Fitting an antibody to the small subunit of exodeoxyribonuclease 7

Our target was the small subunit of exodeoxyribonuclease 7 from Alphaproteobacteria, possibly just one domain of it. The site combined its N-terminus with a helical surface farther along the chain, where charged side chains lay among alanines and leucines.

This was the target sequence: MADDIAEMSFEAAMAELEKLVTQLDSGDVPLEESIALYERGALLKAHCEAKLKAAEERVEQITLRDGQPTGTTRSDVS

The binder began as this antibody Fv: VH: EVTLKESGPALVKPTQTLTLTCTFSGFSLSTSYIGVGWIRQPPGKALEWLANINWDDKKYYNPSLKNRLTISKDTSKNQVVLTMTNMDPVDTATYYCARSIQGFLDVWGQGTMVTVSS VL: DIQMTQSPSSLSASVGDRVTITCLASEDIDIFLAWYQQKPGKAPKLLIYAAGLLRSGVPSRFSGSGSGTDYTLTISSLQPEDFATYYCQQVASTPHTFGGGTKVEIK

In silico complex, binder last:
């Protein structure tokens, strides 16, 4: 269920996604299961992207609040 | 090709227990992250999620139905069974089963109409 | 329970129109939202999952967007076969609640 993914941290979701990619690359997974794992991977990826976007917005808020026009760089939380 | 089909009685009297069977082909409940869900739709009204059972036998129920629901599977027969106790005329609806991938209902059966009346 | 408020409840549109349907969740559902299409007398069909992922075989005129609580289904150029009722559903927590539906009718 997507419920378990919804509760994952970015780091936990990335670890799970890496595990699924390794499984798919092995060539040992039947076609039916490969489709299910691919779909779970798509959900994990979307979850990670949403968390990265939220982190980017928080960094932008901090940068604007500090009022520092020079020397301030937007961090990439990939 | 993935297909699901609902079967059970078309007419049920109030207080009786409804038993619906979902028979499917083209996939297996032994496959990780695959499940089967049940959804109903009263005539002219919105969809209502009822229950889901996963490959690992985890079961999920709509709590608004006050423990009236029981879901089970027989993986060897490609079947999922839903029972709903103490039927009432407000439970009149079309009942669907659907394949669930992480909760998303990607293939649906045609539905079966269940009428609850004296 | 997470409530899904879908709007409008109905709309009238012409072939070729851009149609937008919205779905508001009562709490953050991350991106765990699906859109379904249902024609009279037929079972629903999954169009979009995870807010914006288009299911294989669904025409590219359908798109989804949103995160958190606010979600949108867009049909860029309405076709005759798109007159149907559309439902959103959250799958972030059980019960996996549906919106009330949006009936798209010919003008």
């Amino acid at each position: 269920m997507a419920d378990d993914i919804a509760e994952m941290s970015f780091e936990a979701a990335m670890a799970e996604l890496e595990k699924l990619v390794t499984q798919l690359d092995s060539g040992d997974v039947p076609l039916e299961e490969s489709i299910a794992l691919y779909e779970r991977g798509a959900l994990l990826k979307a979850h990670c992207e949403a968390k990265l976007k939220a982190a980017e917005e928080r960094v932008e808020q901090i940068t604007l609040r500090d009022g520092q026009p020079t020397g301030t760089t937007r961090s990439d939380v990939s | 090709e993935v297909t699901l089909k609902e079967s059970g009685p078309a007419l049920v009297k109030p207080t009786q227990t409804l038993t619906l069977t979902c028979t499917f082909s083209g996939f297996s409940l032994s496959t990780s992250y695959i499940g089967v869900g049940w959804i109903r739709q009263p005539p002219g009204k919105a969809l209502e999620w009822l229950a889901n059972i996963n490959w690992d036998d985890k079961k999920y129920y709509n709590p608004s139905l006050k423990n009236r629901l029981t879901i089970s599977k027989d993986t060897s027969k490609n079947q999922v069974v839903l029972t709903m106790t103490n039927m009432d005329p407000v439970d009149t609806a079309t009942y669907y089963c659907a394949r669930s991938i992480q909760g998303f209902l990607d293939v649906w059966g045609q539905g079966t109409m269940v009428t609850v009346s004296s | 329970d997470i409530q899904m408020t879908q709007s409008p409840s109905s709309l009238s549109a012409s072939v070729g129109d851009r149609v937008t349907i919205t779905c508001l969740a009562s709490e953050d559902i991350d991106i765990f939202l699906a859109w379904y299409q249902q024609k009279p007398g037929k079972a629903p069909k999954l169009l979009i999952y995870a807010a914006g992922l288009l299911r294989s075989g669904v025409p590219s005129r359908f798109s989804g967007s949103g995160s958190g609580t606010d979600y949108t289904l867009t049909i860029s150029s309405l076709q005759p076969e798109d007159f149907a009722t559309y439902y959103c559903q959250q799958v972030a927590s059980t019960p996996h609640t549906f919106g009330g539906g949006t009936k798209v009718e010919i003008k």

Every statement about binding here came from a computed assessment of a predicted structure, and nothing was measured. I'll prefix heavy-chain residues with H: and light-chain residues with L:, leaving target residues bare. Numbering runs sequentially along each chain rather than by an antibody scheme.

In the starting model, the first heavy-chain loop lay along the target from E32 to R40, the second touched M1, and the third bridged the N-terminus and the helix around L43. The light chain met both the N-terminal residues and the stretch from E39 to H47. A script chose the substitutions, and each was made on, and compared with, the best design so far.

The first step was H to Y at position L:96, and the modelled interface stayed about level. In the third light-chain loop, histidine had rested against M1 and hydrogen-bonded to D3. Tyrosine kept only the M1 contact, and the bond from the L:T94 backbone to D3 also disappeared, along with some packing elsewhere. The bonds to D3 therefore seemed dispensable. The starting design was kept.

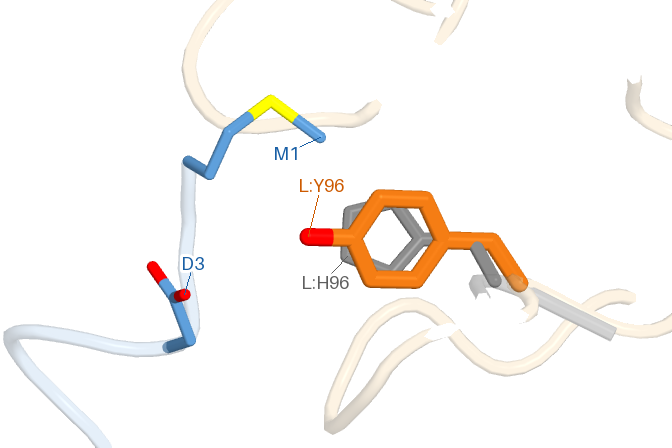
H to Y at position L:96 beside M1 and D3, with the old side chain in gray, the new one in orange and target residues in blue. Dashes in these pictures mark polar contacts in a single prediction; the description keeps to bonds found in a majority of the models.

Next came I to F at position H:101, which improved the modelled interface. From the third heavy-chain loop, isoleucine had touched E39, whereas phenylalanine covered A36 as well. Elsewhere, H:S32 gained a backbone hydrogen bond to E33, while H:T31 stopped packing there. A small alanine leaves room on a helix surface, which the broad ring plausibly filled. With H:F101 carried forward, this became the best design so far.

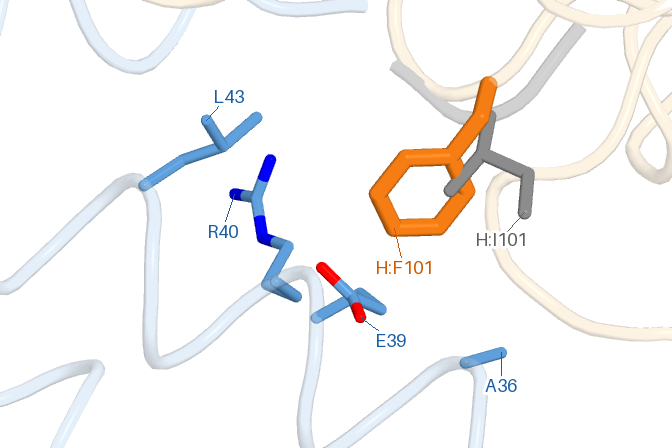
I to F at position H:101, shown with A36, E39, R40 and L43.

Next door, Q to E at position H:102 made little difference. Glutamine had lain against M1, R40 and L43, hydrogen-bonding to R40 and pairing its backbone with that of A2. Glutamate formed a salt bridge with R40 and added hydrogen bonds to the backbone of M1 and A2, but no longer packed against R40. Perhaps the cost of taking a charge out of water offset the gains. Glutamine stayed.

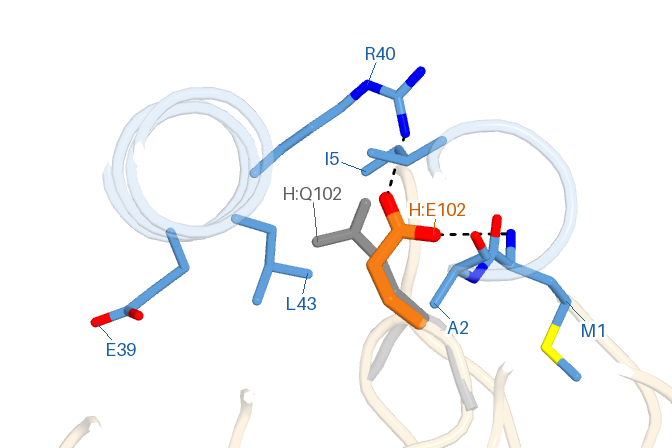
Q to E at position H:102, among M1, A2, R40 and L43.

With I to H at position L:31, the modelled interface deteriorated. Isoleucine, in the first light-chain loop, had sat against A46, while histidine left that spot and only grazed A50. Alanine's side chain offers just a methyl group, so a polar ring was probably a poorer partner than the branched hydrocarbon, which was kept.

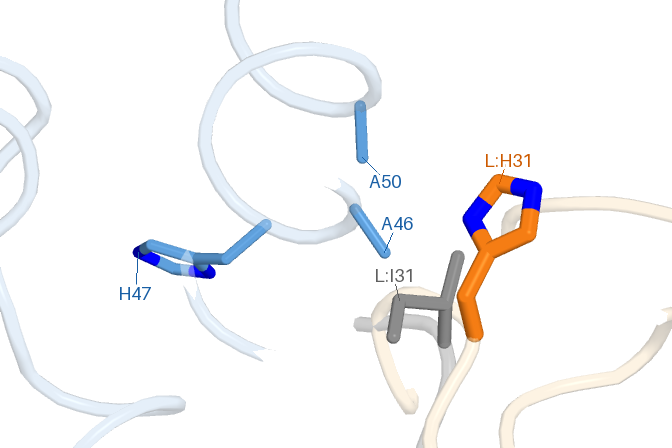
I to H at position L:31, alongside A46, H47 and A50.

In the framework, Y to K at position L:49 left the modelled interface much as it was. Tyrosine had hydrogen-bonded to E39 and leaned on L43. Lysine made a salt bridge to E39 but gave up the leucine. Charge pairing apparently made up for the lost contacts without surpassing them, and tyrosine was retained.

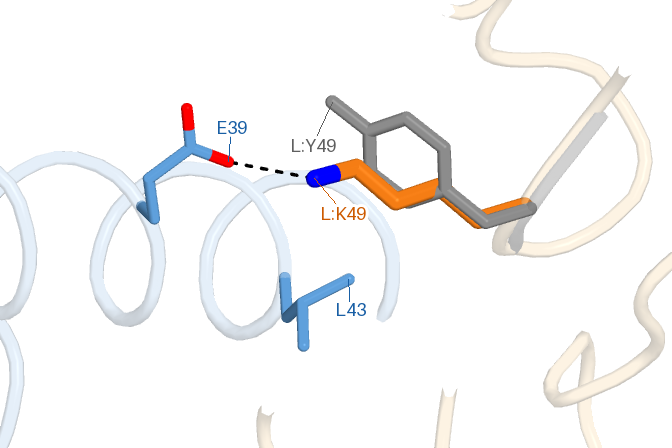
Y to K at position L:49, with E39 and L43.

The step from S to T at position H:30 was also neutral. Serine, in the first heavy-chain loop, had merely brushed E33, and threonine found no lasting contact. At this edge of the site, an extra methyl group seemed to have nothing to rest against, and it was not adopted.

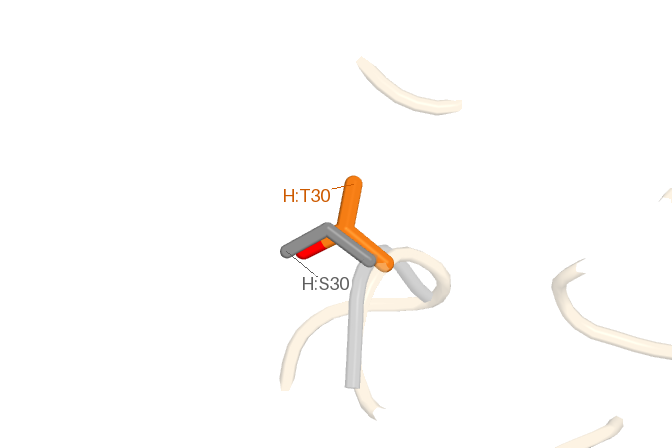
S to T at position H:30, with no target residue near enough to be drawn.

Then came A to W at position L:50, and the modelled interface deteriorated sharply. Alanine, in the second light-chain loop, had been in faint contact with L43. With tryptophan, the antibody could not be placed reliably on the target, so I can't describe its contacts. One reasonable guess is that the large ring did not fit where the loop approached the helix. Alanine remained.

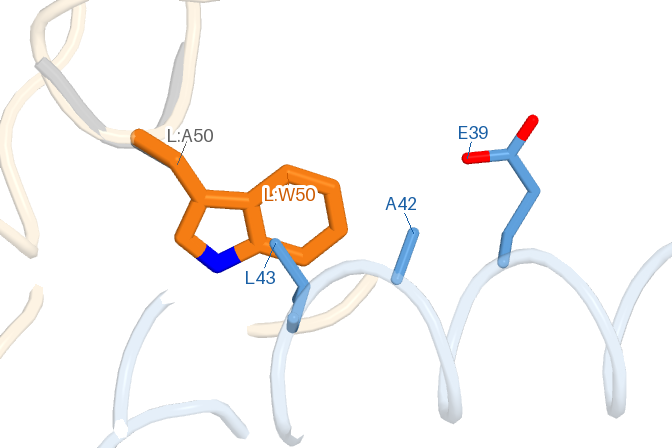
A to W at position L:50, with the variant laid onto the earlier design's pose beside E39, A42 and L43.

Changing N to G at position H:54 had no clear effect. Asparagine, in the second heavy-chain loop, had touched M1, and glycine, having no side chain, lost that contact. Other binder residues still surrounded the methionine, which may explain the tolerance. The best design so far kept its asparagine.

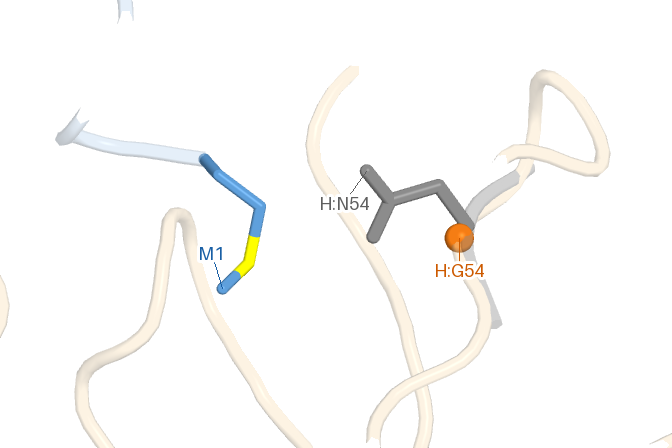
N to G at position H:54, next to M1.

After Y to F at position H:33, the modelled interface held steady. In the best design so far, this tyrosine of the first heavy-chain loop lay against R40. Phenylalanine did the same and also reached A36. The hydroxyl thus appeared unnecessary, although removing it brought no advantage and tyrosine remained.

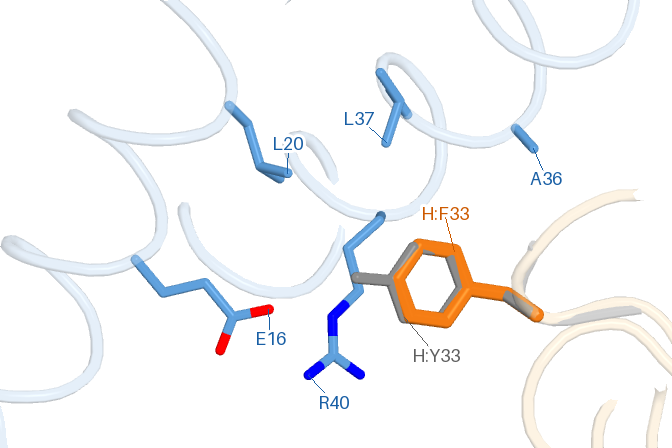
Y to F at position H:33, with target residues including A36, L37 and R40.

Back on the light chain, I to Y at position L:31 made the modelled interface deteriorate. Tyrosine settled against A50 but lost isoleucine's contact with A46. As with histidine, the ring reached one helical turn farther along, which apparently did not compensate. The substitution was dropped.

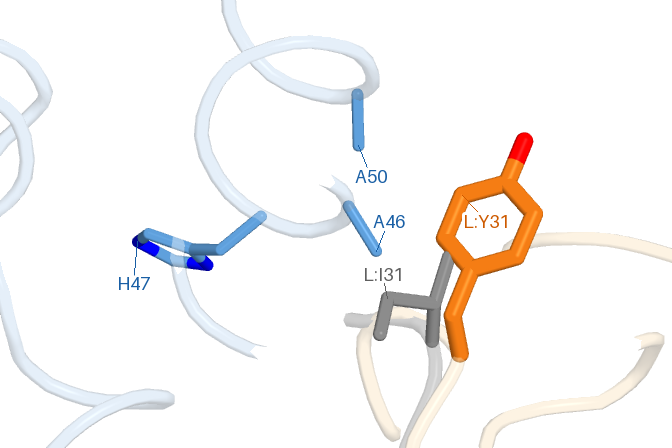
I to Y at position L:31, near A46, H47 and A50.

The next step, Y to Q at position H:33, caused a large deterioration. Glutamine still touched R40 and even hydrogen-bonded to it. Elsewhere, however, H:Q102 lost its packing against R40 while gaining contacts with A2, and the backbone bonds from H:S32 to E33 and from L:T94 to D3 vanished. Taken with the phenylalanine result, this suggested that an aromatic ring here supported the surrounding interface in a way a flexible amide could not. Tyrosine kept its place.

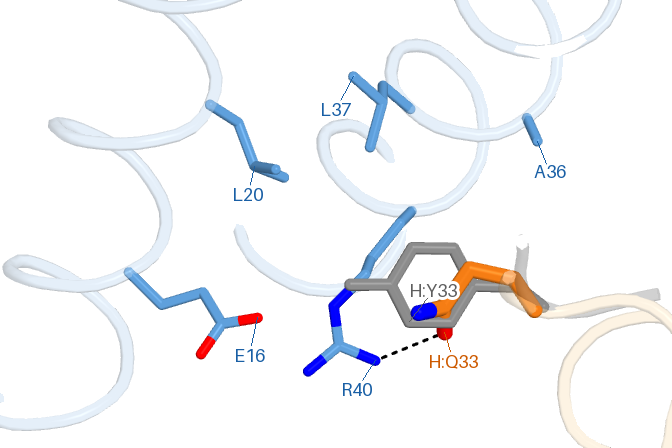
Y to Q at position H:33, with A36, L37 and R40.

With Q to M at position H:102, the modelled interface was essentially unchanged. Methionine kept glutamine's contacts with M1, L43 and the A2 backbone, and traded R40 for I5. Both light-chain hydrogen bonds to D3 were lost. The added hydrophobic contact may have balanced the polar losses, and the change was not carried forward.

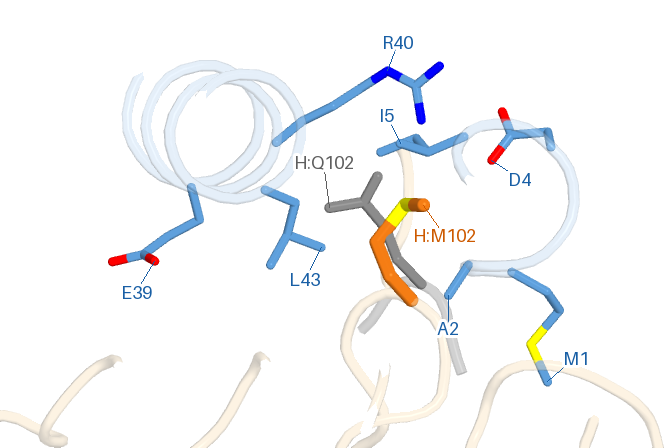
Q to M at position H:102, among M1, A2, I5, R40 and L43.

After I to A at position L:31, the modelled interface deteriorated greatly. Where isoleucine had reached A46, alanine made no consistent contact, and L:Y49 also came away from L43. Histidine, tyrosine and alanine had now each lost A46 and fared worse, suggesting that isoleucine's size and shape suited this patch. It stayed.

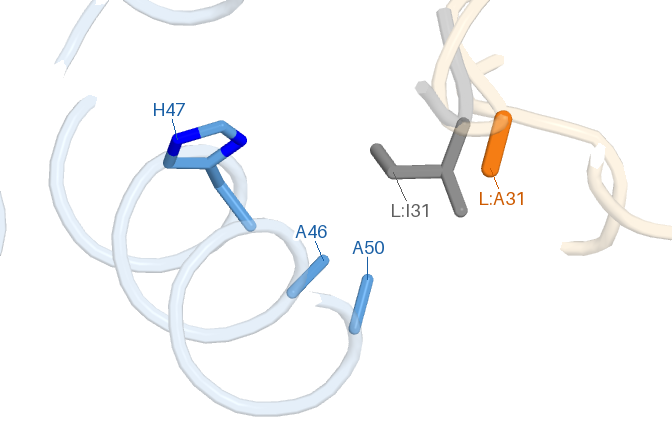
I to A at position L:31, shown with A46, H47 and A50.

One residue earlier, D to I at position L:30 produced no real change. Aspartate had hydrogen-bonded to H47, whereas isoleucine rested against both H47 and A6. Nonpolar packing seemed able to stand in for the hydrogen bond, but with nothing gained, aspartate was retained.

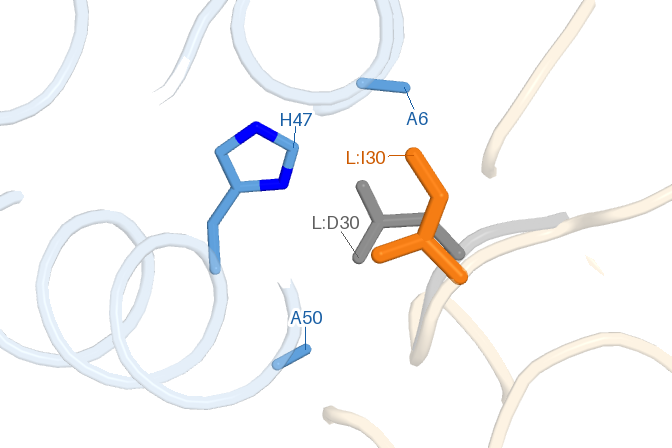
D to I at position L:30, beside A6, H47 and A50.

Then came Q to V at position H:102, and the modelled interface deteriorated. Valine preserved the backbone bond to A2 and touched M1, A2 and L43, but lost glutamine's contacts with R40. Unlike methionine, it did not gain I5 in exchange. It was probably too short to span this space, and it was discarded.

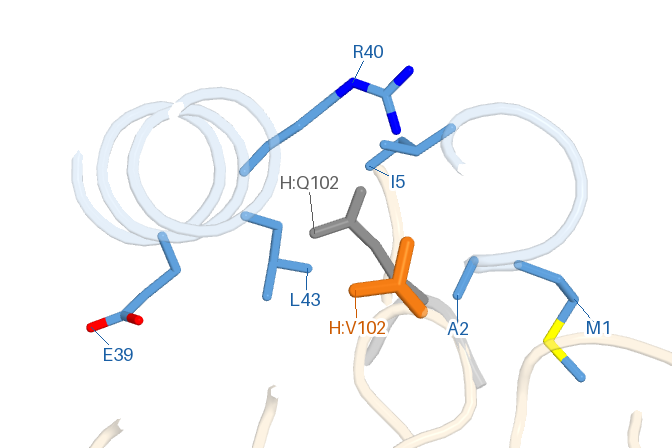
Q to V at position H:102, with M1, A2, I5, R40 and L43.

The substitution of D to W at position L:30 also brought a deterioration. Tryptophan lay against H47 without aspartate's hydrogen bond, and without the A6 contact that isoleucine had found. The bulky ring apparently gave too little in return, so aspartate stayed.

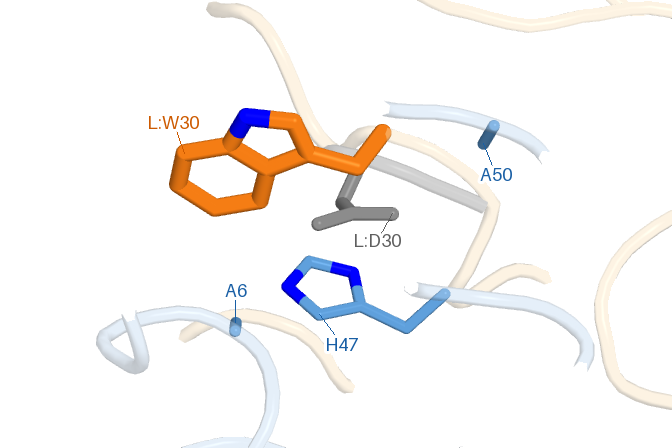
D to W at position L:30, near A6, H47 and A50.

At the same spot, D to E at position L:30 left the modelled interface about level. Glutamate preserved the hydrogen bond to H47 and added packing against H47 and A50. Keeping the bond may explain why the longer acid was tolerated, but its extra reach brought no clear benefit and it was not adopted.

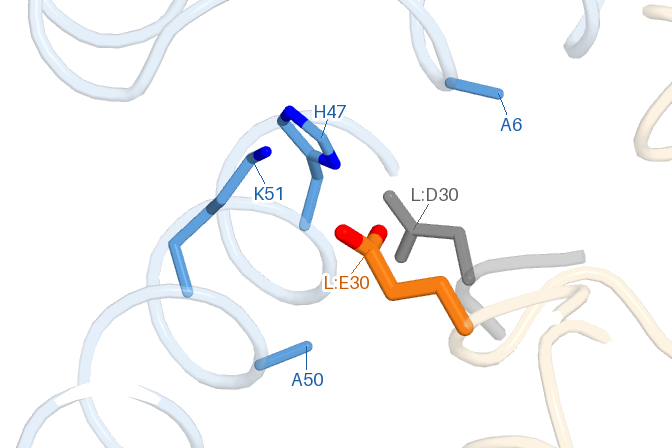
D to E at position L:30, with A6, H47, A50 and K51.

With Q to Y at position H:102, the modelled interface improved. Tyrosine kept glutamine's packing against M1, R40 and L43 and its hydrogen bond to R40. It also reached I5 and D4, hydrogen-bonding to the latter, while L:L53 regained contact with A42. The backbone bond to A2 and both light-chain bonds to D3 were lost. Tyrosine plausibly succeeded by combining methionine's hydrophobic reach with glutamine's hold on R40, and it was kept.

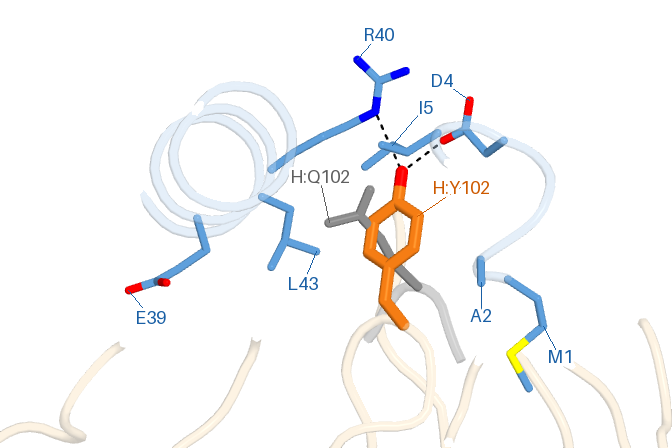
Q to Y at position H:102, among M1, D4, I5, R40 and L43.

The best design overall therefore carried two substitutions, I to F at position H:101 and Q to Y at position H:102. Its interface was confidently modelled and greatly improved over the start.

This was its sequence: VH: EVTLKESGPALVKPTQTLTLTCTFSGFSLSTSYIGVGWIRQPPGKALEWLANINWDDKKYYNPSLKNRLTISKDTSKNQVVLTMTNMDPVDTATYYCARSFYGFLDVWGQGTMVTVSS VL: DIQMTQSPSSLSASVGDRVTITCLASEDIDIFLAWYQQKPGKAPKLLIYAAGLLRSGVPSRFSGSGSGTDYTLTISSLQPEDFATYYCQQVASTPHTFGGGTKVEIK

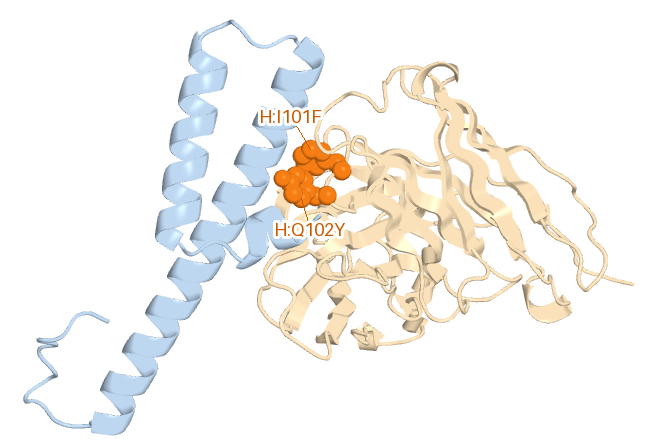
The whole final complex, with the target in pale blue, the binder in pale orange and the side chains of H:F101 and H:Y102 as orange spheres.

So what did this target want from a binder? The predictions favored two aromatic residues in the third heavy-chain loop: phenylalanine at H:101, which in the final model covered A36, E39, R40 and L43, and tyrosine at H:102, bridging that helix and the N-terminus with hydrogen bonds to D4 and R40. They also favored keeping an aromatic ring at H:33 against R40 and isoleucine at L:31 against A46. There was more freedom at L:30, where either acid or isoleucine served beside H47, and at L:49, where tyrosine or lysine could engage E39.

The predictions argued against tryptophan at L:30 or L:50, valine at H:102, glutamine at H:33, and alanine, histidine or tyrosine at L:31. Neither new salt bridge brought a gain. What they rewarded was broad aromatic packing at the center of the site, with the hydrophobic contacts on either side left in place.